# Reading an Interface Residue by Residue: A Minibinder Against a DUF6898 Domain

A methionine lies on one helix of this target with lysines on either side of it, an oily patch in a strongly positive setting. A binder must cover the oil without leaving the charge unanswered. The target is a DUF6898 domain-containing protein from Alphaproteobacteria, and the binder is an 80-residue minibinder. Every structure, contact and outcome here is computed, not measured in an experiment.

Target sequence: MKEVILEFIVHGSYVKVSAVDPVSGTEVSIVGDRKAEQSYLESVATKKLAMVLKKNAQVRGHGFSSDSC

Starting binder sequence: SEEEDLEYLIRLLTRVDLMMMEAEENGTSSPDRKPEIRPVMEEIIRRARELNDPETIPLREFVRDYYYFYYDFFGGELLN

Backbone model:
């Protein structure tokens, strides 16, 4: 996975971090403490996206349709 | 306090994310982890149902989508 688009949205004391794979359009989100290190939150979101991309490749097997969750 | 309750809910959500990713990385796909994850997920859902302020409504919606994401990811077996 070469490139991931990350978005941070702060909601008071927590932050929502979204990670998108621009090739497939797959999106995942996590929430974290606003005070957590940004690099930590990025790594969690990126790892969750990688997990989803791996699962999608196993289930679909035919290489089309992205899942946006 | 409400702020402390919110922080705890965030920690529970992070804990479940980490547990799920660890299980998938180890190749278990979490059937062996359901007994440990289930009570945490049930508490997350219970706490989210009490979020009614405009500031926390997005988190309640996130928890709903979060539950269905993991339920679907594990083929409908997360809480069975």
């Amino acid at each position: 996975m070469k490139e991931v688009i990350l978005e941070f949205i702060v909601h008071g004391s927590y932050v929502k971090v979204s990670a998108v794979d621009p090739v497939s359009g797959t999106e995942v989100s996590i929430v974290g403490d606003r005070k957590a290190e940004q690099s930590y939150l990025e790594s969690v979101a990126t790892k969750k996206l990688a997990m989803v991309l791996k699962k999608n490749a196993q289930v679909r097997g035919h290489g089309f349709s992205s899942d946006s969750c | 306090s409400e702020e402390e309750d919110l922080e705890y809910l965030i920690r529970l959500l992070t804990r479940v994310d980490l547990m799920m990713m660890e299980a998938e990385e180890n190749g278990t796909s979490s059937p062996d982890r359901k007994p440990e994850i289930r009570p945490v997920m049930e508490e997350i859902i219970r706490r989210a149902r009490e979020l009614n302020d405009p500031e926390t409504i997005p988190l309640r919606e996130f928890v709903r989508d979060y539950y269905y994401f993991y339920y679907d990811f594990f083929g409908g077996e997360l809480l069975n």

The methionine is M51 of the target, flanked by K47, K48, K54 and K55. Beside this helix, target strands present Y14, K16, I30 and V31. The binder meets both surfaces with two helices. On its helix 1, I10 and L13 cover the strands, D17 pairs with K48, and M21 and E24 reach M51. On its helix 3, L59 and F62 lie over the strands, while F69 and F73 lie over the target's helix.

## Round 1: F62→Y + F69→Y + Y70→M + F73→M

Binder F62 packs against K16, S29, I30 and V31 of the target. F69 touches K48, V52 and C69, F73 covers M51 and K55, and Y70 only grazes K48 and M51.

Record for the four replacements together: predicted outcome, loss of affinity. The starting design remains the current lead.

Y62 gains side-chain hydrogen bonds to K48 and to the backbone of S29, but Y69 keeps only C69 and M73 barely reaches K55. The thinner cover over the target's helix probably outweighs the new bonds, though the round cannot separate the four.

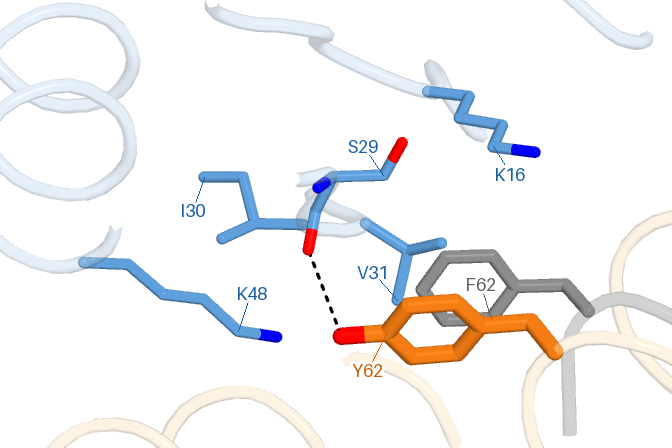
Close-up of F62→Y, with the old side chain in gray, the new one in orange and target residues K16, S29, I30, V31 and K48 in blue. Here and below, any dashes link polar atoms that lie close in one sampled model; the discussion ignores those that don't recur across predictions.

## Round 2: F62→M + Y70→R

The same F62 is replaced again, this time by a flexible, non-aromatic chain, and the marginal Y70 becomes a positive one.

The F62→M + Y70→R variant is a drop: it is predicted to bind the target far worse. The current lead stands.

The model does not place either new side chain reliably, so there are no contacts to explain the fall. One plausible factor is that R70 brings positive charge towards a lysine-rich surface.

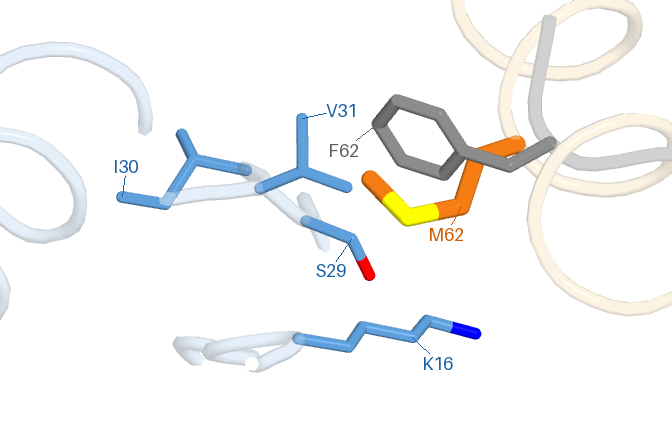
Close-up of F62→M, with target residues K16, S29, I30 and V31.

## Round 3: M21→I + F62→Y

M21, on the binder's helix 1, packs on K47, K48 and M51. F62 still has its place over the strands.

M21→I + F62→Y probably improves binding, by a plain margin in the prediction, and becomes the current lead.

I21 now packs on V44, K47 and K48. Y62 keeps all of F62's packing and adds a side-chain hydrogen bond to the backbone of S29. That bond needs a polar group, which phenylalanine lacks, so it is a likely contributor, but M21→I may share the credit.

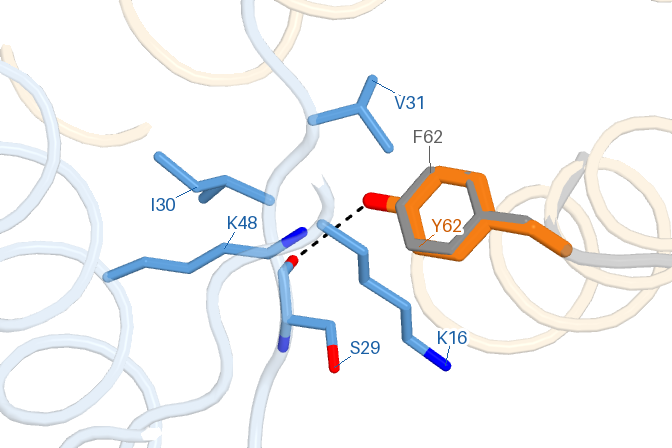
Close-up of F62→Y, with target residues K16, S29, I30, V31 and K48.

## Round 4: I10→V + E22→A + Y62→T + Y70→V

I10 packs on Y14, V31 and G32 of the target. Y62 has the packing and hydrogen bond just described, E22 touches nothing, and Y70 is marginal.

Record for this set: predicted outcome, a large loss of affinity. The current lead is unchanged.

V10 keeps every contact of I10, whereas T62 barely touches K16 and V31 and loses the bond to S29. Threonine is probably too small to fill the space of an aromatic ring, making Y62→T the leading suspect, not a proven cause.

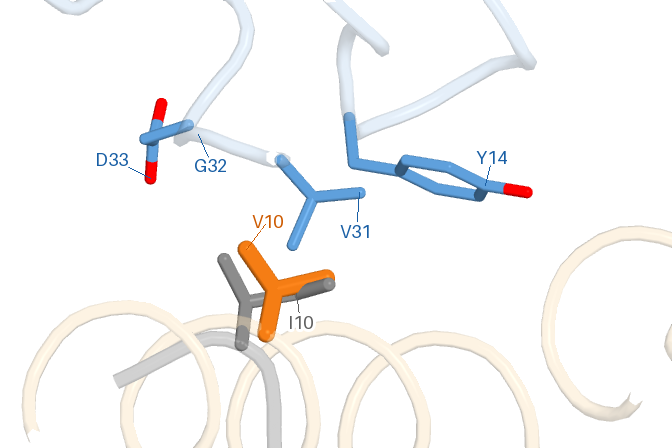
Close-up of I10→V, with target residues Y14, V31, G32 and D33.

## Round 5: E3→R

E3 sits near the start of the binder's helix 1 and makes no steady contact with the target.

The E3→R variant shows no gain and no loss in predicted binding, so it is not carried forward.

R3 only brushes S13. A charge reversal at the rim probably matters little when neither side chain is firmly engaged.

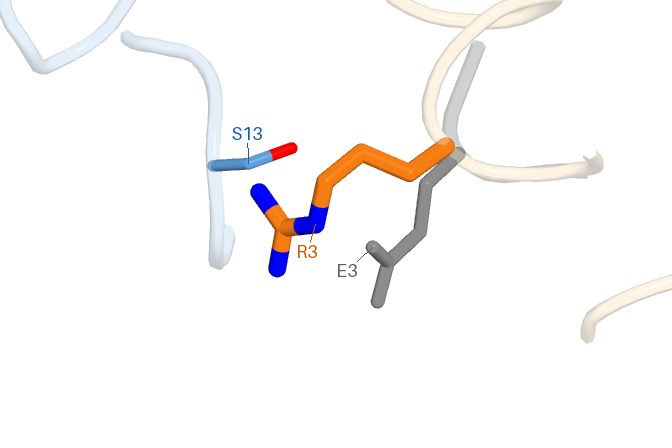
Close-up of E3→R, with target residue S13.

## Round 6: E24→S

In the current lead, E24 packs on M51 and K54 and forms a salt bridge with K54. On paper, it looks well matched to its surroundings.

E24→S probably improves binding, again by a plain predicted margin, and the serine is carried forward.

S24 gives up the salt bridge but still packs on M51, and its backbone now hydrogen-bonds to K54. The smaller side chain may allow a closer fit here, worth more than an exposed charge pair.

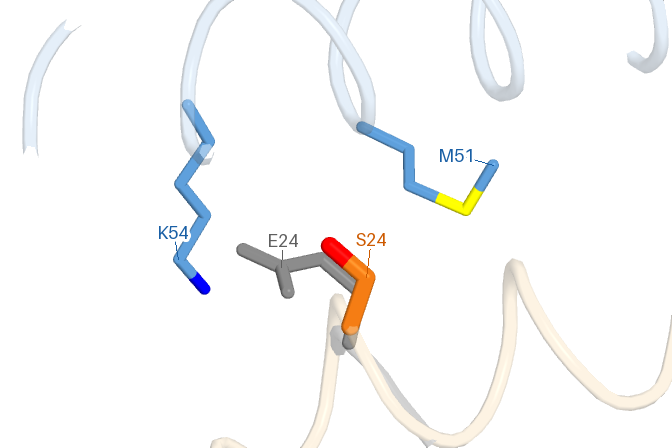
Close-up of E24→S, with target residues M51 and K54.

## Round 7: F73→Y

F73, on the binder's helix 3, packs on M51 and K55, and its backbone hydrogen-bonds to K55.

Record for F73→Y: predicted outcome, no change in affinity. The current lead keeps its phenylalanine.

Y73 reproduces all of those contacts. The ring seems to do the work, with the added hydroxyl finding no new partner.

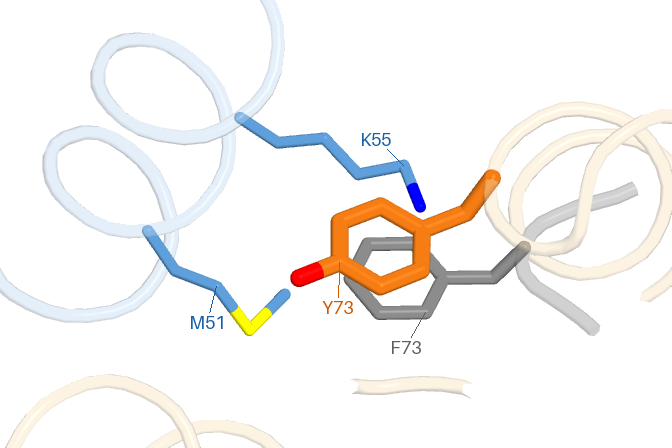
Close-up of F73→Y, with target residues M51 and K55.

## Round 8: E3→R + I10→V + P31→E + F73→Y

Two replacements already seen alone, E3→R and F73→Y, join I10→V and P31→E. P31 lies on the binder's helix 2, away from any steady target contact.

The four-part variant is a keeper: it is predicted to bind the target better, and all four changes enter the current lead.

V10 and Y73 hold the contacts of the residues they replace, R3 brushes S13, and E31 touches nothing. Elsewhere, L6 gains packing on Y14, and binder E7 no longer sits close to the like-charged D33 of the target. Easing that repulsion may help, but the contacts do not show which replacement deserves credit.

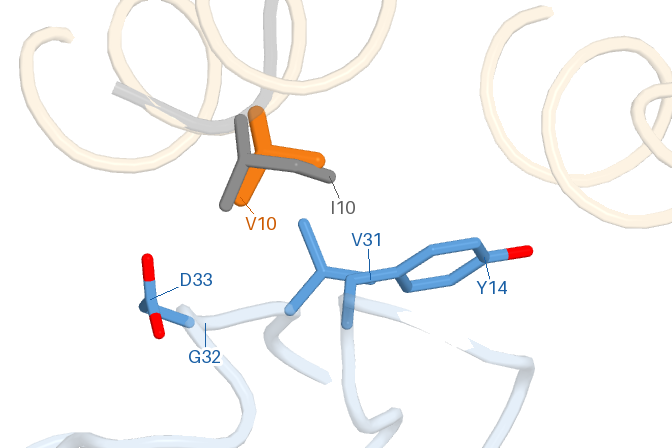
Close-up of I10→V, with target residues Y14, V31, G32 and D33.

## Round 9: D17→N + Y62→K

D17 packs on K48 and forms a salt bridge with it. Y62 packs on K16, I30 and V31 and bonds to the backbone of S29.

D17→N + Y62→K probably impairs binding, and the predicted loss is large. The current lead stays.

N17 keeps a hydrogen bond to K48 but not the charge pairing. K62 retains only V31 packing and a hydrogen bond to S29. Removing a negative charge and adding a positive one both suit a lysine-rich target poorly, a likely reason for the fall.

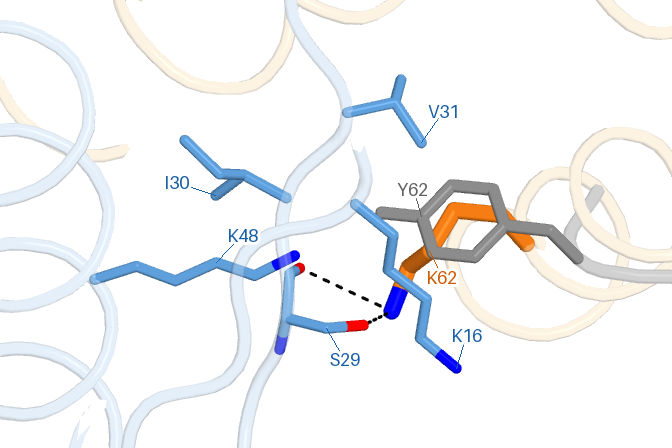
Close-up of Y62→K, with target residues K16, S29, I30, V31 and K48.

## Round 10: L59→A + F69→Y

L59 packs on Y14 and hydrogen-bonds to it through its backbone. F69 now packs on K48, M51 and V52.

Record for the pair: predicted outcome, a large loss of affinity. Neither replacement is kept.

A59 still makes both kinds of contact with Y14, but Y69 loses M51, and nearby Y62 loses I30. Alanine's smaller bulk may loosen the packing around it, though the pair leaves the blame shared.

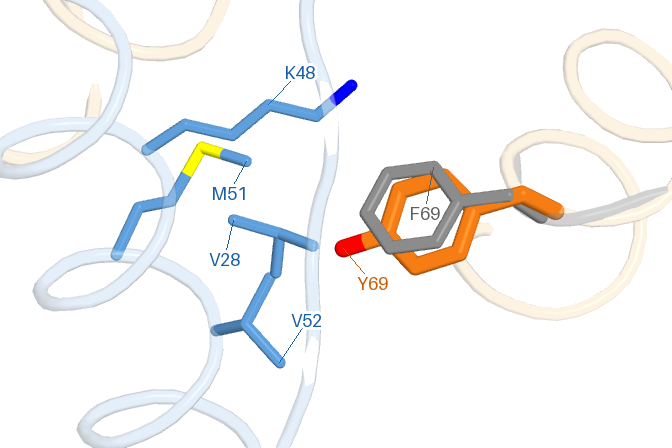
Close-up of F69→Y, with target residues V28, K48, M51 and V52.

## Round 11: L13→F + M20→A + L59→Y + Y70→W

L13 packs on V31, M20 on M51, and L59 on Y14 with its backbone bond. Y70 remains marginal.

The L13→F + M20→A + L59→Y + Y70→W variant is a drop, predicted to bind the target far worse. The current lead holds.

W70 gains real packing on K48 and M51, and A20 still meets M51. But F13 barely touches V31, Y59 loses the backbone bond to Y14, and T14 loses its bond to the backbone of V31. The larger rings at 13 and 59 probably disturb a close fit against the strands.

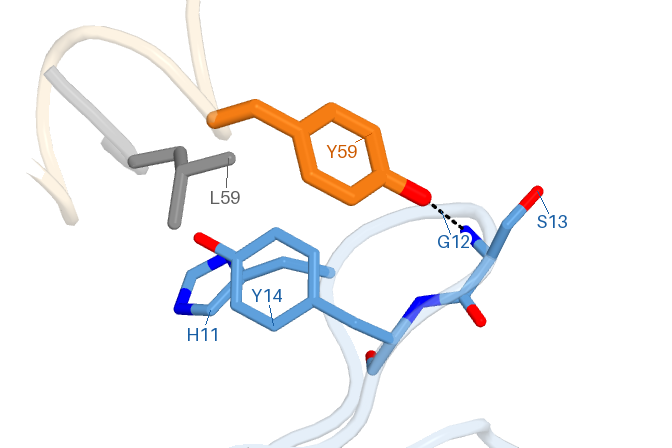
Close-up of L59→Y, with target residues H11, G12, S13 and Y14.

## Round 12: R11→S + A23→I + S24→D + Y73→A

R11 and A23 make no steady target contact. S24 packs on M51 with a backbone bond to K54, and Y73 covers M51 and K55.

This combination probably impairs binding, by a plain predicted margin, and is set aside.

D24 gains a salt bridge and packing with K54, while A73 touches nothing. Alanine is likely too small to replace the ring, and the new charge pair does not rescue the set.

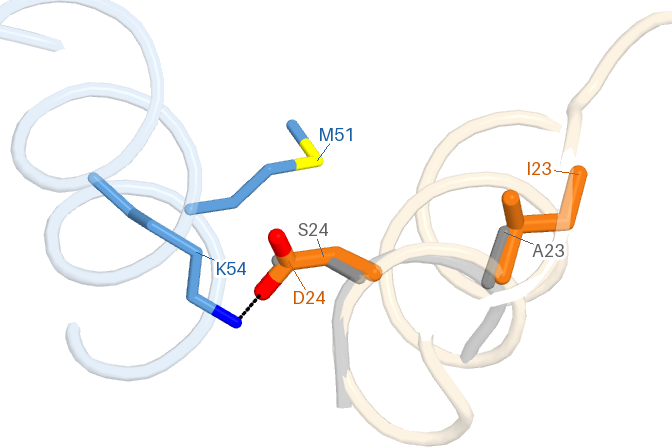
Close-up of S24→D and A23→I, with target residues M51 and K54.

## Round 13: Y62→H

Y62 is now tested alone, against a smaller aromatic ring.

Record for Y62→H: predicted outcome, loss of affinity. Tyrosine stays.

H62 packs on S29, I30 and V31 but loses K16 and the hydrogen bond to the backbone of S29. Its smaller ring probably cannot match both the reach and the polar contact of tyrosine.

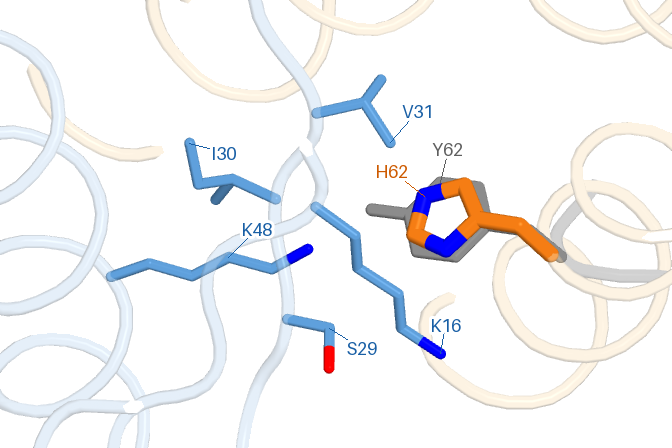
Close-up of Y62→H, with target residues K16, S29, I30, V31 and K48.

## Round 14: Y62→M

The next replacement at this position keeps the oiliness but removes the ring.

The Y62→M variant is a drop, predicted to bind the target worse. The current lead is unchanged.

M62 packs only on K16. Neighboring Y66 picks up I30 and V31, including a bond to the backbone of V31, yet this does not make up the difference. Methionine has neither the flat ring nor the hydroxyl, a likely reason for the loss.

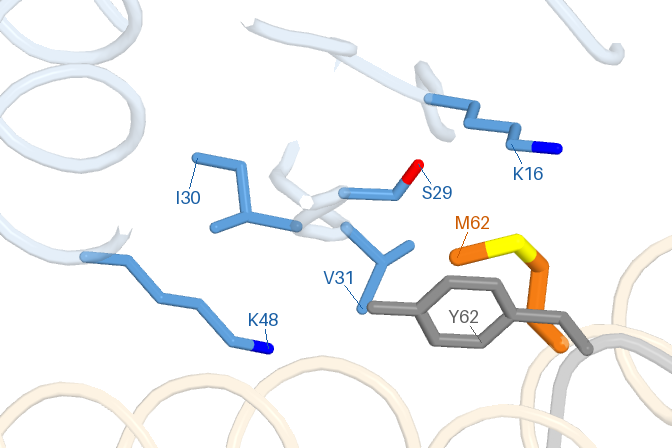
Close-up of Y62→M, with target residues K16, S29, I30, V31 and K48.

## Round 15: F69→Y

F69, packed on K48, M51 and V52, is now changed by itself.

F69→Y probably impairs binding, by a plain predicted margin. Phenylalanine remains.

Y69 barely touches V52. The extra hydroxyl is probably unwelcome beside oily M51 and V52.

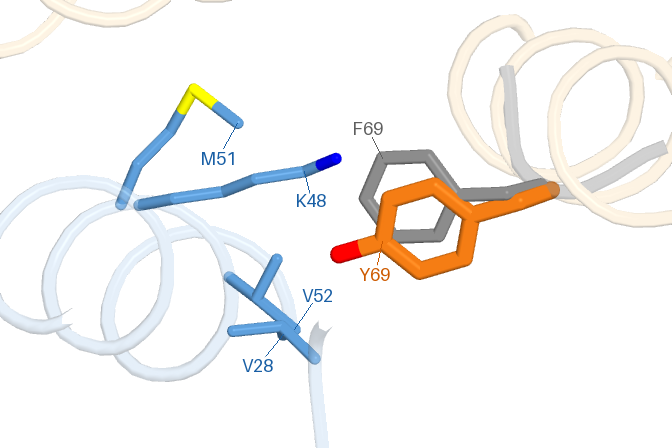
Close-up of F69→Y, with target residues V28, K48, M51 and V52.

## Round 16: Y73→H

Y73 packs on M51 and K55, with its backbone bonded to K55.

Record for Y73→H: predicted outcome, no change in affinity. The current lead keeps tyrosine.

H73 shifts to V52, while neighboring F74 takes up packing on M51 and K55. That substitution of one ring for another may be why little changes.

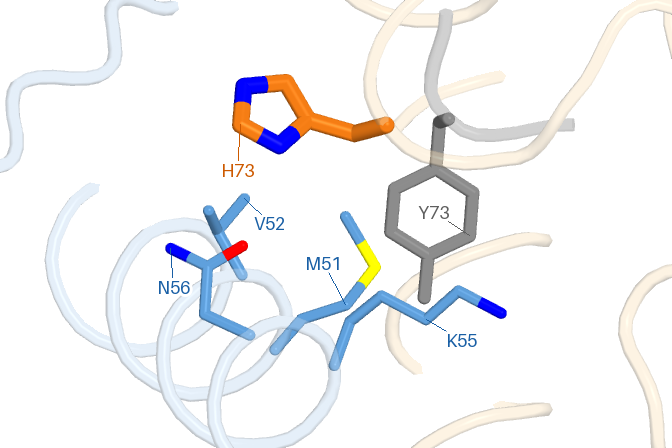
Close-up of Y73→H, with target residues M51, V52, K55 and N56.

## Round 17: L6→I

L6, on the binder's helix 1, packs on Y14.

The L6→I variant brings no gain and no loss in predicted binding, so leucine stays.

I6 packs on Y14 as well. The two side chains are similar in size and oiliness, which probably makes them interchangeable here.

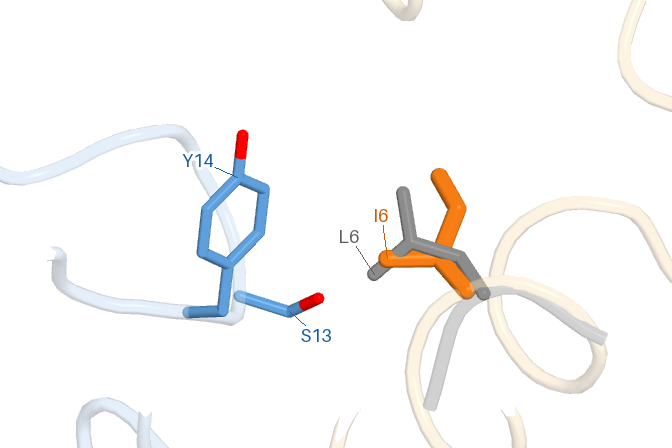
Close-up of L6→I, with target residues S13 and Y14.

## The Best Design

The lead from Round 8 is the overall best, and its binding is predicted to be far better than the starting design's. It carries E3→R, I10→V, M21→I, E24→S, P31→E, F62→Y and F73→Y.

Final binder sequence: SEREDLEYLVRLLTRVDLMMIEASENGTSSEDRKPEIRPVMEEIIRRARELNDPETIPLREYVRDYYYFYYDYFGGELLN

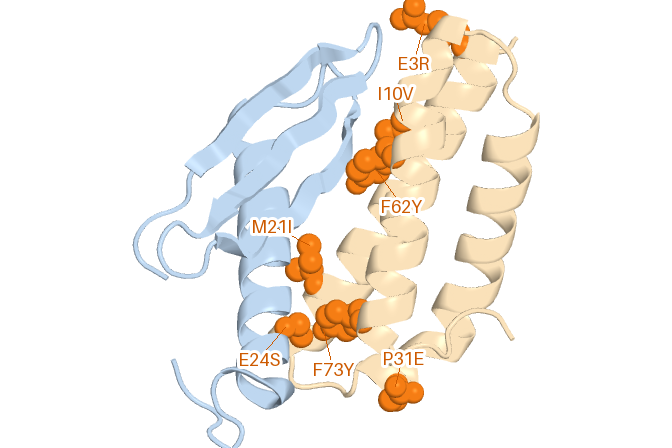
The whole final complex, with the target in pale blue, the binder in pale orange and the side chains that differ from the start shown as orange spheres.

## What This Target Wants from a Binder

Over the strands, the predictions favor tyrosine at binder position 62, where a broad ring covers K16, I30 and V31 and a polar group reaches the backbone of S29. Histidine and methionine each lose there on their own; threonine and lysine appear only in losing combinations. Around it, modest oily side chains suit positions 6, 10, 13 and 59. Leucine and isoleucine are equivalent at 6, and valine keeps isoleucine's contacts at 10. Shrinking or enlarging L59 appears only in heavily losing sets, so leucine is the cautious choice.

Over the target's helix, position 69 favors a purely oily ring, phenylalanine, against M51 and V52. Position 73 accepts phenylalanine, tyrosine or histidine, while methionine and alanine occur there only in losing groups. Serine at 24 is favored over glutamate, a reminder that a salt bridge does not always repay its place. Keeping D17 opposite K48 is sensible, though its loss was never tested alone.

The predictions advise against adding positive charge near the lysines, trimming the central rings, or putting a hydroxyl at 69. Positions with little target contact, such as 3, offer little by themselves.